User: The target is a PTS EIIA type-2 domain-containing protein from Streptococcus, possibly just one domain of it, and the binder is a nanobody.

Target sequence: MGDKFYEIYLNQNLLSRDDVYQFLAEKINKRTGLTKVNILSKFRLRESKGNIQIAEKVVFPHFIADKADNSFMILRLQKPIEEWSETISDISLIVAMTAKGDLTLAEKQTFAHFIRRLASKDFLEDLLTLNESNLRTILNEEE

Starting nanobody: DVQLQASGGGSVQAGGSLRLSCVASQNILRFKLLGWYRQVPGSQRERVALIIKEDLIYAGSVEGRFTISRDNAKNSIYLQMNNLKPEDSAVYYCRAASSNTYWGQGTQVTVSS

Folding the sequences together gives this model.
Amino acid sequence: MGDKFYEIYLNQNLLSRDDVYQFLAEKINKRTGLTKVNILSKFRLRESKGNIQIAEKVVFPHFIADKADNSFMILRLQKPIEEWSETISDISLIVAMTAKGDLTLAEKQTFAHFIRRLASKDFLEDLLTLNESNLRTILNEEE
Amino acid sequence: DVQLQASGGGSVQAGGSLRLSCVASQNILRFKLLGWYRQVPGSQRERVALIIKEDLIYAGSVEGRFTISRDNAKNSIYLQMNNLKPEDSAVYYCRAASSNTYWGQGTQVTVSS
């Protein structure tokens, strides 16, 4: 995998979907040319197109934008968000992804591979429970 | 593909010991995570013990009684289970993982009171 960037934030005291999106927008804004307003709009637009919950306790907000970077953000909450939305509850883990608009074939394969890992219940349990050092180890896989 | 062959299960009285073995078809140094899990029918598979680099991680219910280890030369992962209790009865599965996860076929452990 090329220069994939994982950001890991554990024990976060974020109490609502809006708190989570503001947190993510701040981090993405600092490293890209996207404004916070644009980032928030992108996350909300993605959620309007379909369910972002991929497993019990886990949501996967994501978007592609021309001025975005390729990034994965793993955010584990100190306390579950009991009501994320009217249809999503009891969220403890947010795996956020951004991708630039013109992905090469290799970059598309990298994202497809990571998304396939997110389908593994065991991988999600690892993300929910391991400490930061061990998470960095399993995220930096070798062939 | 990676194949994992688990063995060493059996029946034992409470307080007894068993050692589980799991042999991999490939060099286990390629994996970021090695582990043992267990499952009782009708329940979710639960984590028992993991090796990640030098870190050994145990479920609270087995800490102090079980020891996970590896032998890189034999491509093998072990679980030494001491002071076994009836609640330890389960099918035990070994796991080896990097980007993909591979599972052994399971080995039954039965602890009688």

Where is the site?

Model: It covers the target's C-terminal helices and loops, roughly His113 to Glu143. Numbering runs sequentially along each chain, without an antibody scheme. Every structure and outcome here is computed, not measured.

User: The nanobody's Leu33, in CDR1, grazes the target's Asp126 and Ile138, and its Thr101, in CDR3, grazes Asp122. Would L33K+T101H hurt how it sticks?

Model: Yes, it's predicted to hurt badly, leaving no reliable pose. Burying a lysine charge beside Ile138 may be costly, though either change could be responsible. The starting sequence remains the working design.

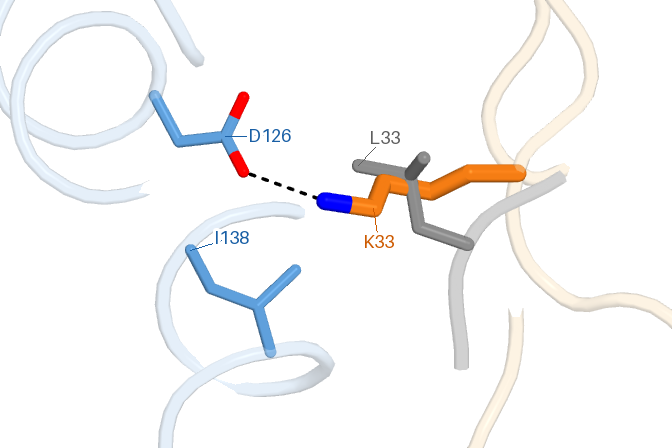
L33K near the target's Asp126 and Ile138, with the old side chain gray, the new one orange and target residues blue. These views use one predicted model apiece and draw its polar contacts as dashes; the text counts only contacts that most of the models share.

User: In CDR2, Ile52 rests against the target's Leu130, Asn134 and Thr137, Leu56 has no lasting contact, and Ile57 brushes Leu130 and Asn134. After I52A+L56I+I57Y, is binding more or less avid?

Model: More avid, the predictions suggest, so this becomes the working design. Ala52 touches only Asn134, and Ile56 stays uninvolved. Tyr57 lies against Leu130 and hydrogen-bonds to Asn131's backbone. The nanobody's Asp55 gains hydrogen bonds to Asn131 and Asn134, and its Arg47 meets Glu125, while its Trp103 loses a bond to Asp122. Trimming position 52 may let the loop settle closer, but no change is tested alone.

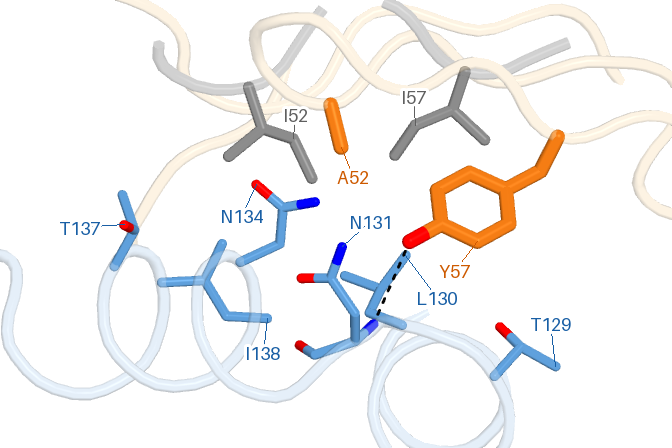
I52A and I57Y beside the target's Leu130, Asn131, Asn134 and Thr137.

User: Suppose someone swaps in Y57W+N100H. Tyr57 has those contacts, and CDR3's Asn100 just skims the target's His113. Is that an upgrade?

Model: No, a large predicted downgrade, with no convincing placement, so it's dropped. Tryptophan is bulkier and lacks tyrosine's hydroxyl, which might spoil the fit, although His100 could contribute.

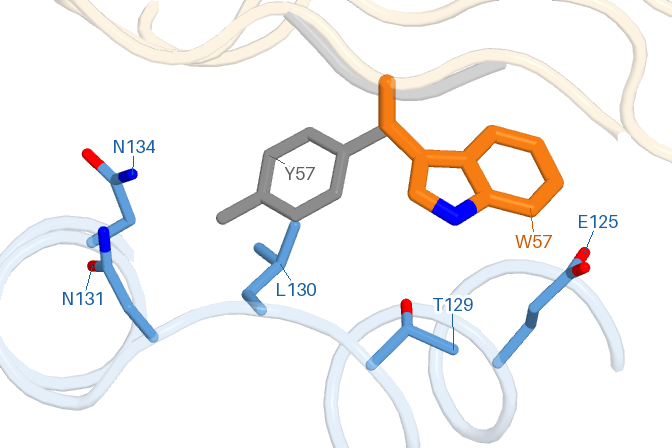
Y57W laid onto the earlier pose, near the target's Leu130, Asn131 and Asn134.

User: CDR1's Arg30 grazes the target's Glu143, and CDR3's Ser99 makes a backbone hydrogen bond to Arg117. Would R30L+S99N hurt?

Model: No, it's predicted to help, and both changes join the working design. Leu30 makes no regular contact. Asn99 forms backbone hydrogen bonds with His113 and Arg117 and leans on His113 and Glu141. Its longer polar side chain plausibly suits this charged patch, though Leu30 may matter indirectly.

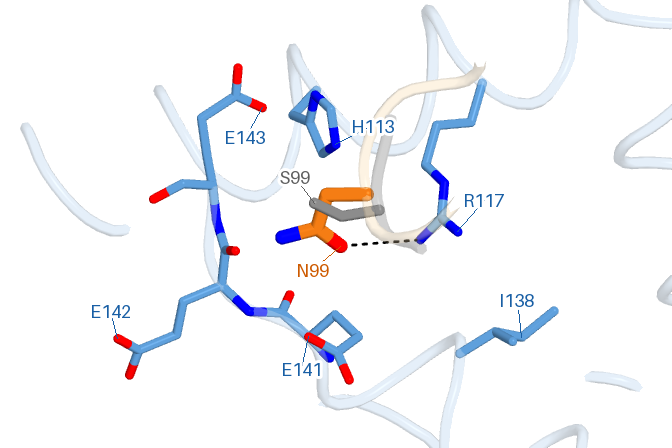
S99N among the target's His113, Arg117 and Glu141.

User: Tyr57 now also bonds to the target's Asn134, Ser98's backbone bonds to Arg117, and Asn99 sits as described. After Y57L+S98G+N99P, is binding more or less avid?

Model: Far less avid in the prediction, with no dependable pose, so the working design stands. Leucine's side chain can't hydrogen-bond, glycine loosens the loop and proline removes a backbone donor. Any of these might be responsible.

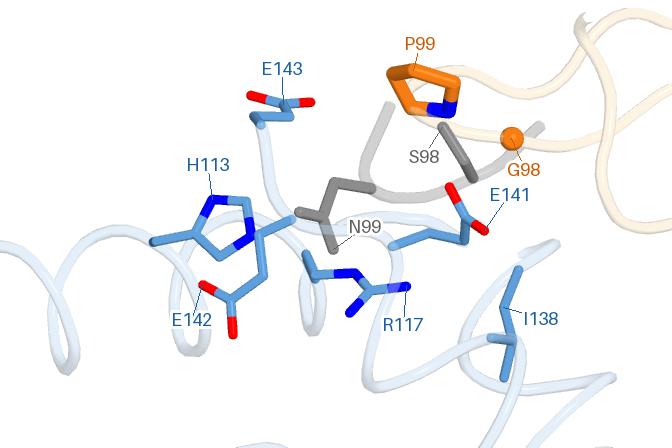
N99P and S98G near the target's His113, Arg117, Ile138 and Glu141.

User: Neither CDR2's Glu54 nor CDR3's Ala97 keeps contact with the target. Would E54D+A97G be an upgrade?

Model: Yes, a predicted upgrade, and both are carried forward. Neither new residue engages the target either. Ser98 now rests on Ile138 and Asn99 on Arg117, while their backbone bonds to Arg117 and His113, respectively, disappear. Glycine may let CDR3 resettle, but the contacts don't clearly explain the gain.

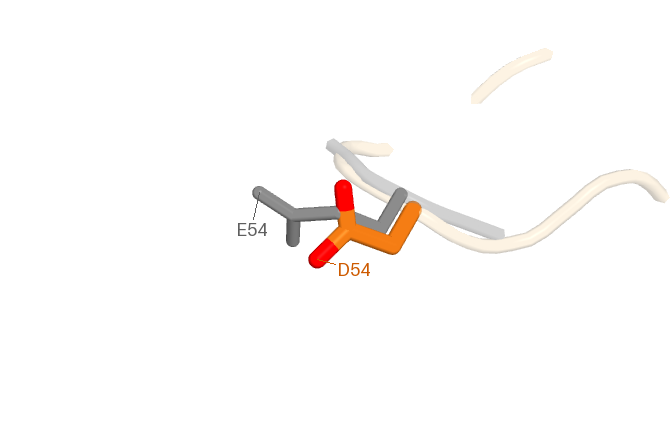
E54D, with no target residue close enough to be drawn.

User: CDR2's Lys53 lies against the target's Thr137, Tyr57 holds Leu130, Asn131 and Asn134, and CDR3's Arg95 forms a salt bridge with Asp126. Would K53Y+Y57V+R95N hurt?

Model: Yes, it's predicted to hurt severely. No credible pose emerges, and the variant is set aside. Asparagine can't supply the charge for Asp126, and valine can't supply tyrosine's hydrogen bonds, so the losses may add up.

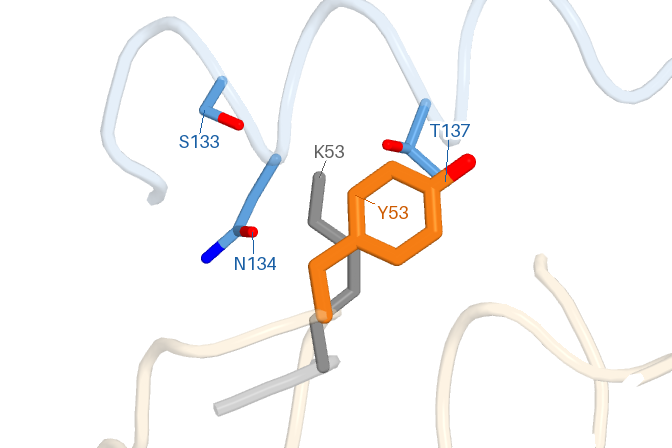
K53Y beside the target's Ser133, Asn134 and Thr137.

User: Asp55 and Tyr57 both bond to the target's Asn131 and Asn134, and Ser98 touches Ile138. After D55N+Y57W+S98Y, is binding more or less avid?

Model: Much less avid, as modelled, with no settled placement, so nothing is kept. Altering both partners of the asparagine pair may break that network, and a ring at position 98 could crowd the surface.

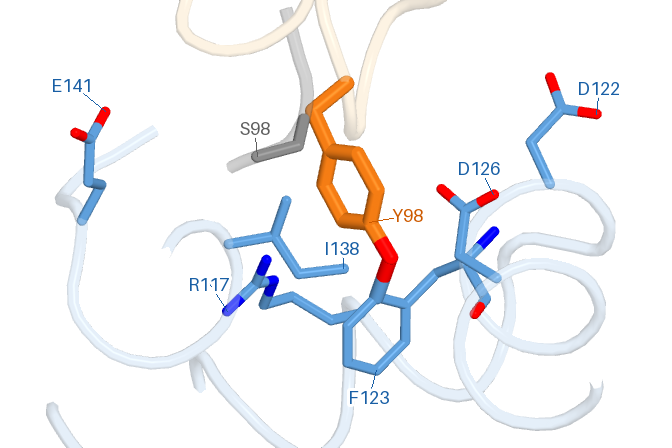
S98Y near the target's Arg117, Asp126, Ile138 and Glu141.

User: Suppose someone swaps in L33F+K53I, where Leu33 now rests on the target's Ile138 and Lys53 on Thr137. Is that an upgrade?

Model: No, a steep predicted downgrade, and it's dropped. Phe33 reaches Leu130, Asn134, Thr137 and Ile138, and Ile53 still meets Thr137, but the nanobody's Lys32 loses Glu141. The ring may wedge the surfaces apart, or losing a positive charge may cost something against this acidic region.

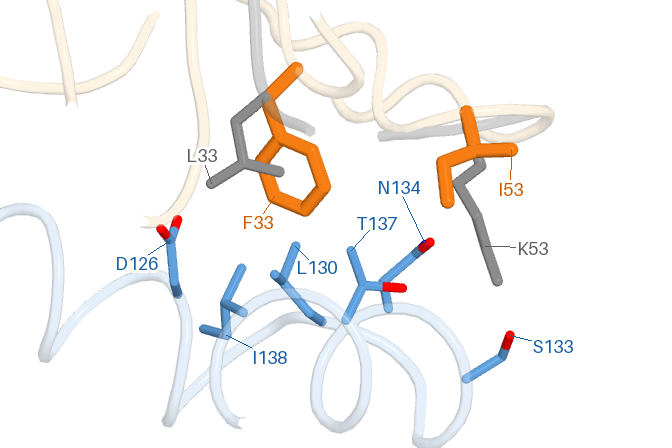
L33F and K53I facing the target's Leu130, Asn134, Thr137 and Ile138.

User: Ala52 touches the target's Asn134, and Ile56 has no stable contact. Asn99 lies against His113, Arg117 and Glu141, bonding to His113, Glu141 and Glu142. Would restoring the original residues with A52I+I56L+N99S hurt?

Model: Yes, it's predicted to hurt greatly, so the working design stays. Ile52 spreads over Leu130, Asn134, Thr137 and Ile138, yet Asp55 loses its bond to Asn131 and Tyr57 loses its bond to that residue's backbone. Ser99 keeps His113 and Glu141 but gives up Arg117 and Glu142. Bulk at position 52 may displace CDR2 while serine weakens CDR3's hold.

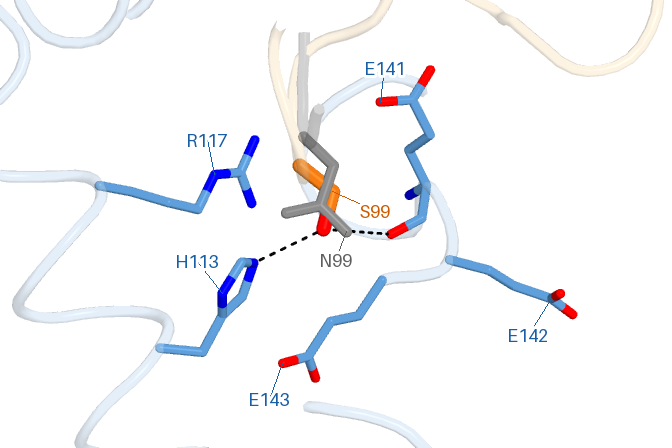
N99S near the target's His113, Arg117, Glu141 and Glu142.

User: CDR1's Lys32 leans on the target's Thr137 and Glu141, and Ala52 on Asn134. After K32Q+A52L, is binding more or less avid?

Model: Far less avid by prediction, so neither change stays. Gln32 bonds to Thr137 but leaves Glu141, Leu52 covers the patch Ile52 did, and the pose shifts. The nanobody's Arg95 gains salt bridges to Glu141 and Glu143, and its Arg47 moves from Glu125 to Asp122. However, its Arg45 loses a salt bridge to Asp122, and Leu33 leaves Ile138. Again, extra bulk at position 52 may push the binder out of place.

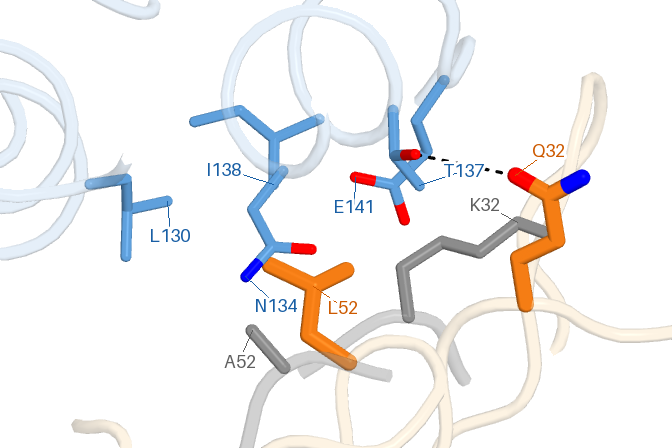
A52L and K32Q near the target's Asn134, Thr137, Ile138 and Glu141.

User: Suppose someone swaps in Y57K+N99A, with Tyr57 at the target's Leu130 and asparagine pair, and Asn99 between His113 and Glu141. Is that an upgrade?

Model: No, a major predicted downgrade without a trustworthy pose, and it's discarded. Flexible lysine is probably a poor substitute for the ring, and alanine has no polar side chain, so both ends of the site may loosen.

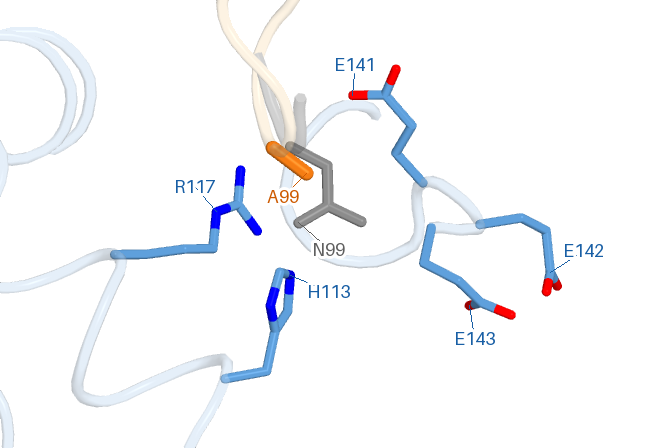
N99A laid onto the earlier pose, near the target's His113, Arg117 and Glu141.

User: Leu33 and Ser98 both touch the target's Ile138, and Tyr57 covers Leu130 while bonding to the asparagines. Would L33I+Y57N+S98G hurt?

Model: Yes, it's predicted to hurt a lot, with the placement left uncertain, so it isn't kept. Asparagine can hydrogen-bond but probably lacks tyrosine's reach, and the other changes may disturb the fit around Ile138.

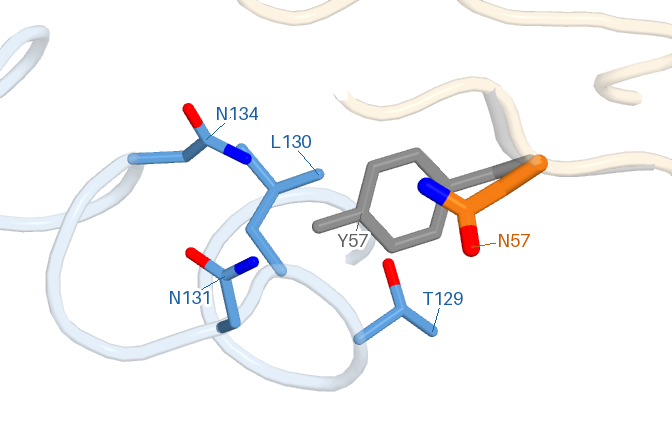
Y57N laid onto the earlier pose, near the target's Leu130, Asn131 and Asn134.

User: Leu33 meets the target's Ile138, and Arg95 pairs with Asp126. After L33Y+R95G, is binding more or less avid?

Model: Much less avid, the predictions say, and no firm pose forms. The working design stands. Glycine removes the salt bridge, and tyrosine may fit poorly where leucine sat.

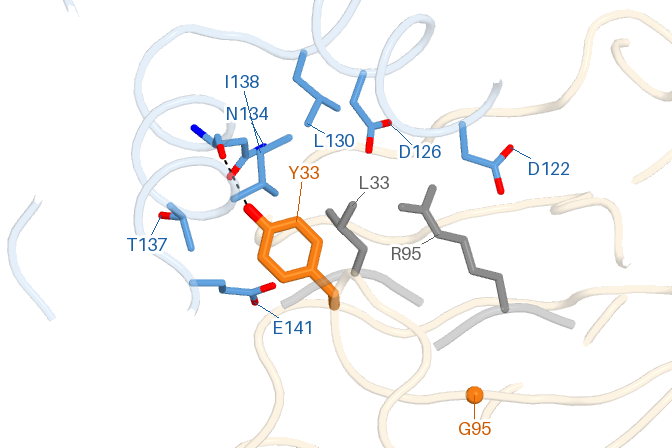
L33Y and R95G near the target's Asp126, Leu130 and Ile138.

User: Suppose someone swaps in L33F+A52P+Y57L, replacing residues that touch the target's Ile138, Asn134 and the Leu130 patch, respectively. Is that an upgrade?

Model: No, a large predicted downgrade with no reliable placement, so it's dropped. Phe33 and Leu57 each appear in another unfavorable variant, and proline may distort CDR2, but their effects can't be separated.

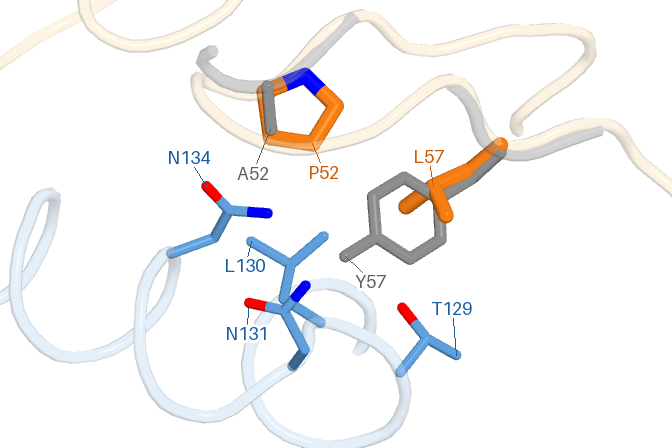
Y57L and A52P laid onto the earlier pose, near the target's Leu130, Asn131 and Asn134.

User: Which design is best overall?

Model: The one carrying R30L+I52A+E54D+L56I+I57Y+A97G+S99N. It has a confidently modelled interface and is predicted to bind far better than the start.

Final nanobody: DVQLQASGGGSVQAGGSLRLSCVASQNILLFKLLGWYRQVPGSQRERVALIAKDDIYYAGSVEGRFTISRDNAKNSIYLQMNNLKPEDSAVYYCRAGSNNTYWGQGTQVTVSS

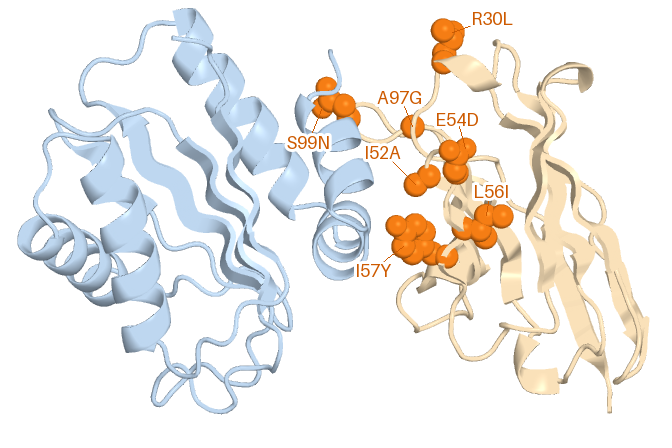
The whole final complex, with the target pale blue, the binder pale orange and side chains that differ from the start as orange spheres.

User: What does this target want from a binder?

Model: The predictions favor arginines facing its acidic helix: the binder's framework Arg45 with Asp122, and Arg47 and Arg95 with Asp126. Framework Gln44 and Trp103 add contact with Lys121 and Asp122. Around the target's Leu130, Asn131 and Asn134, they favor a small Ala52, a hydrogen-bonding Asp55 and Tyr57's ring and hydroxyl. The binder's Lys32, Leu33, Lys53 and Ser98 cover Thr137 and Ile138, while its polar Asn99 links His113 to Glu141, apparently helped by a flexible Gly97.

They disfavor bulk at position 52, aromatic rings at 33, and replacing Tyr57, Arg95 or Asn99. Every variant changes several residues, so these preferences are inferences. Added hydrophobic contact is no guarantee of better predicted binding, especially when existing polar contacts are lost.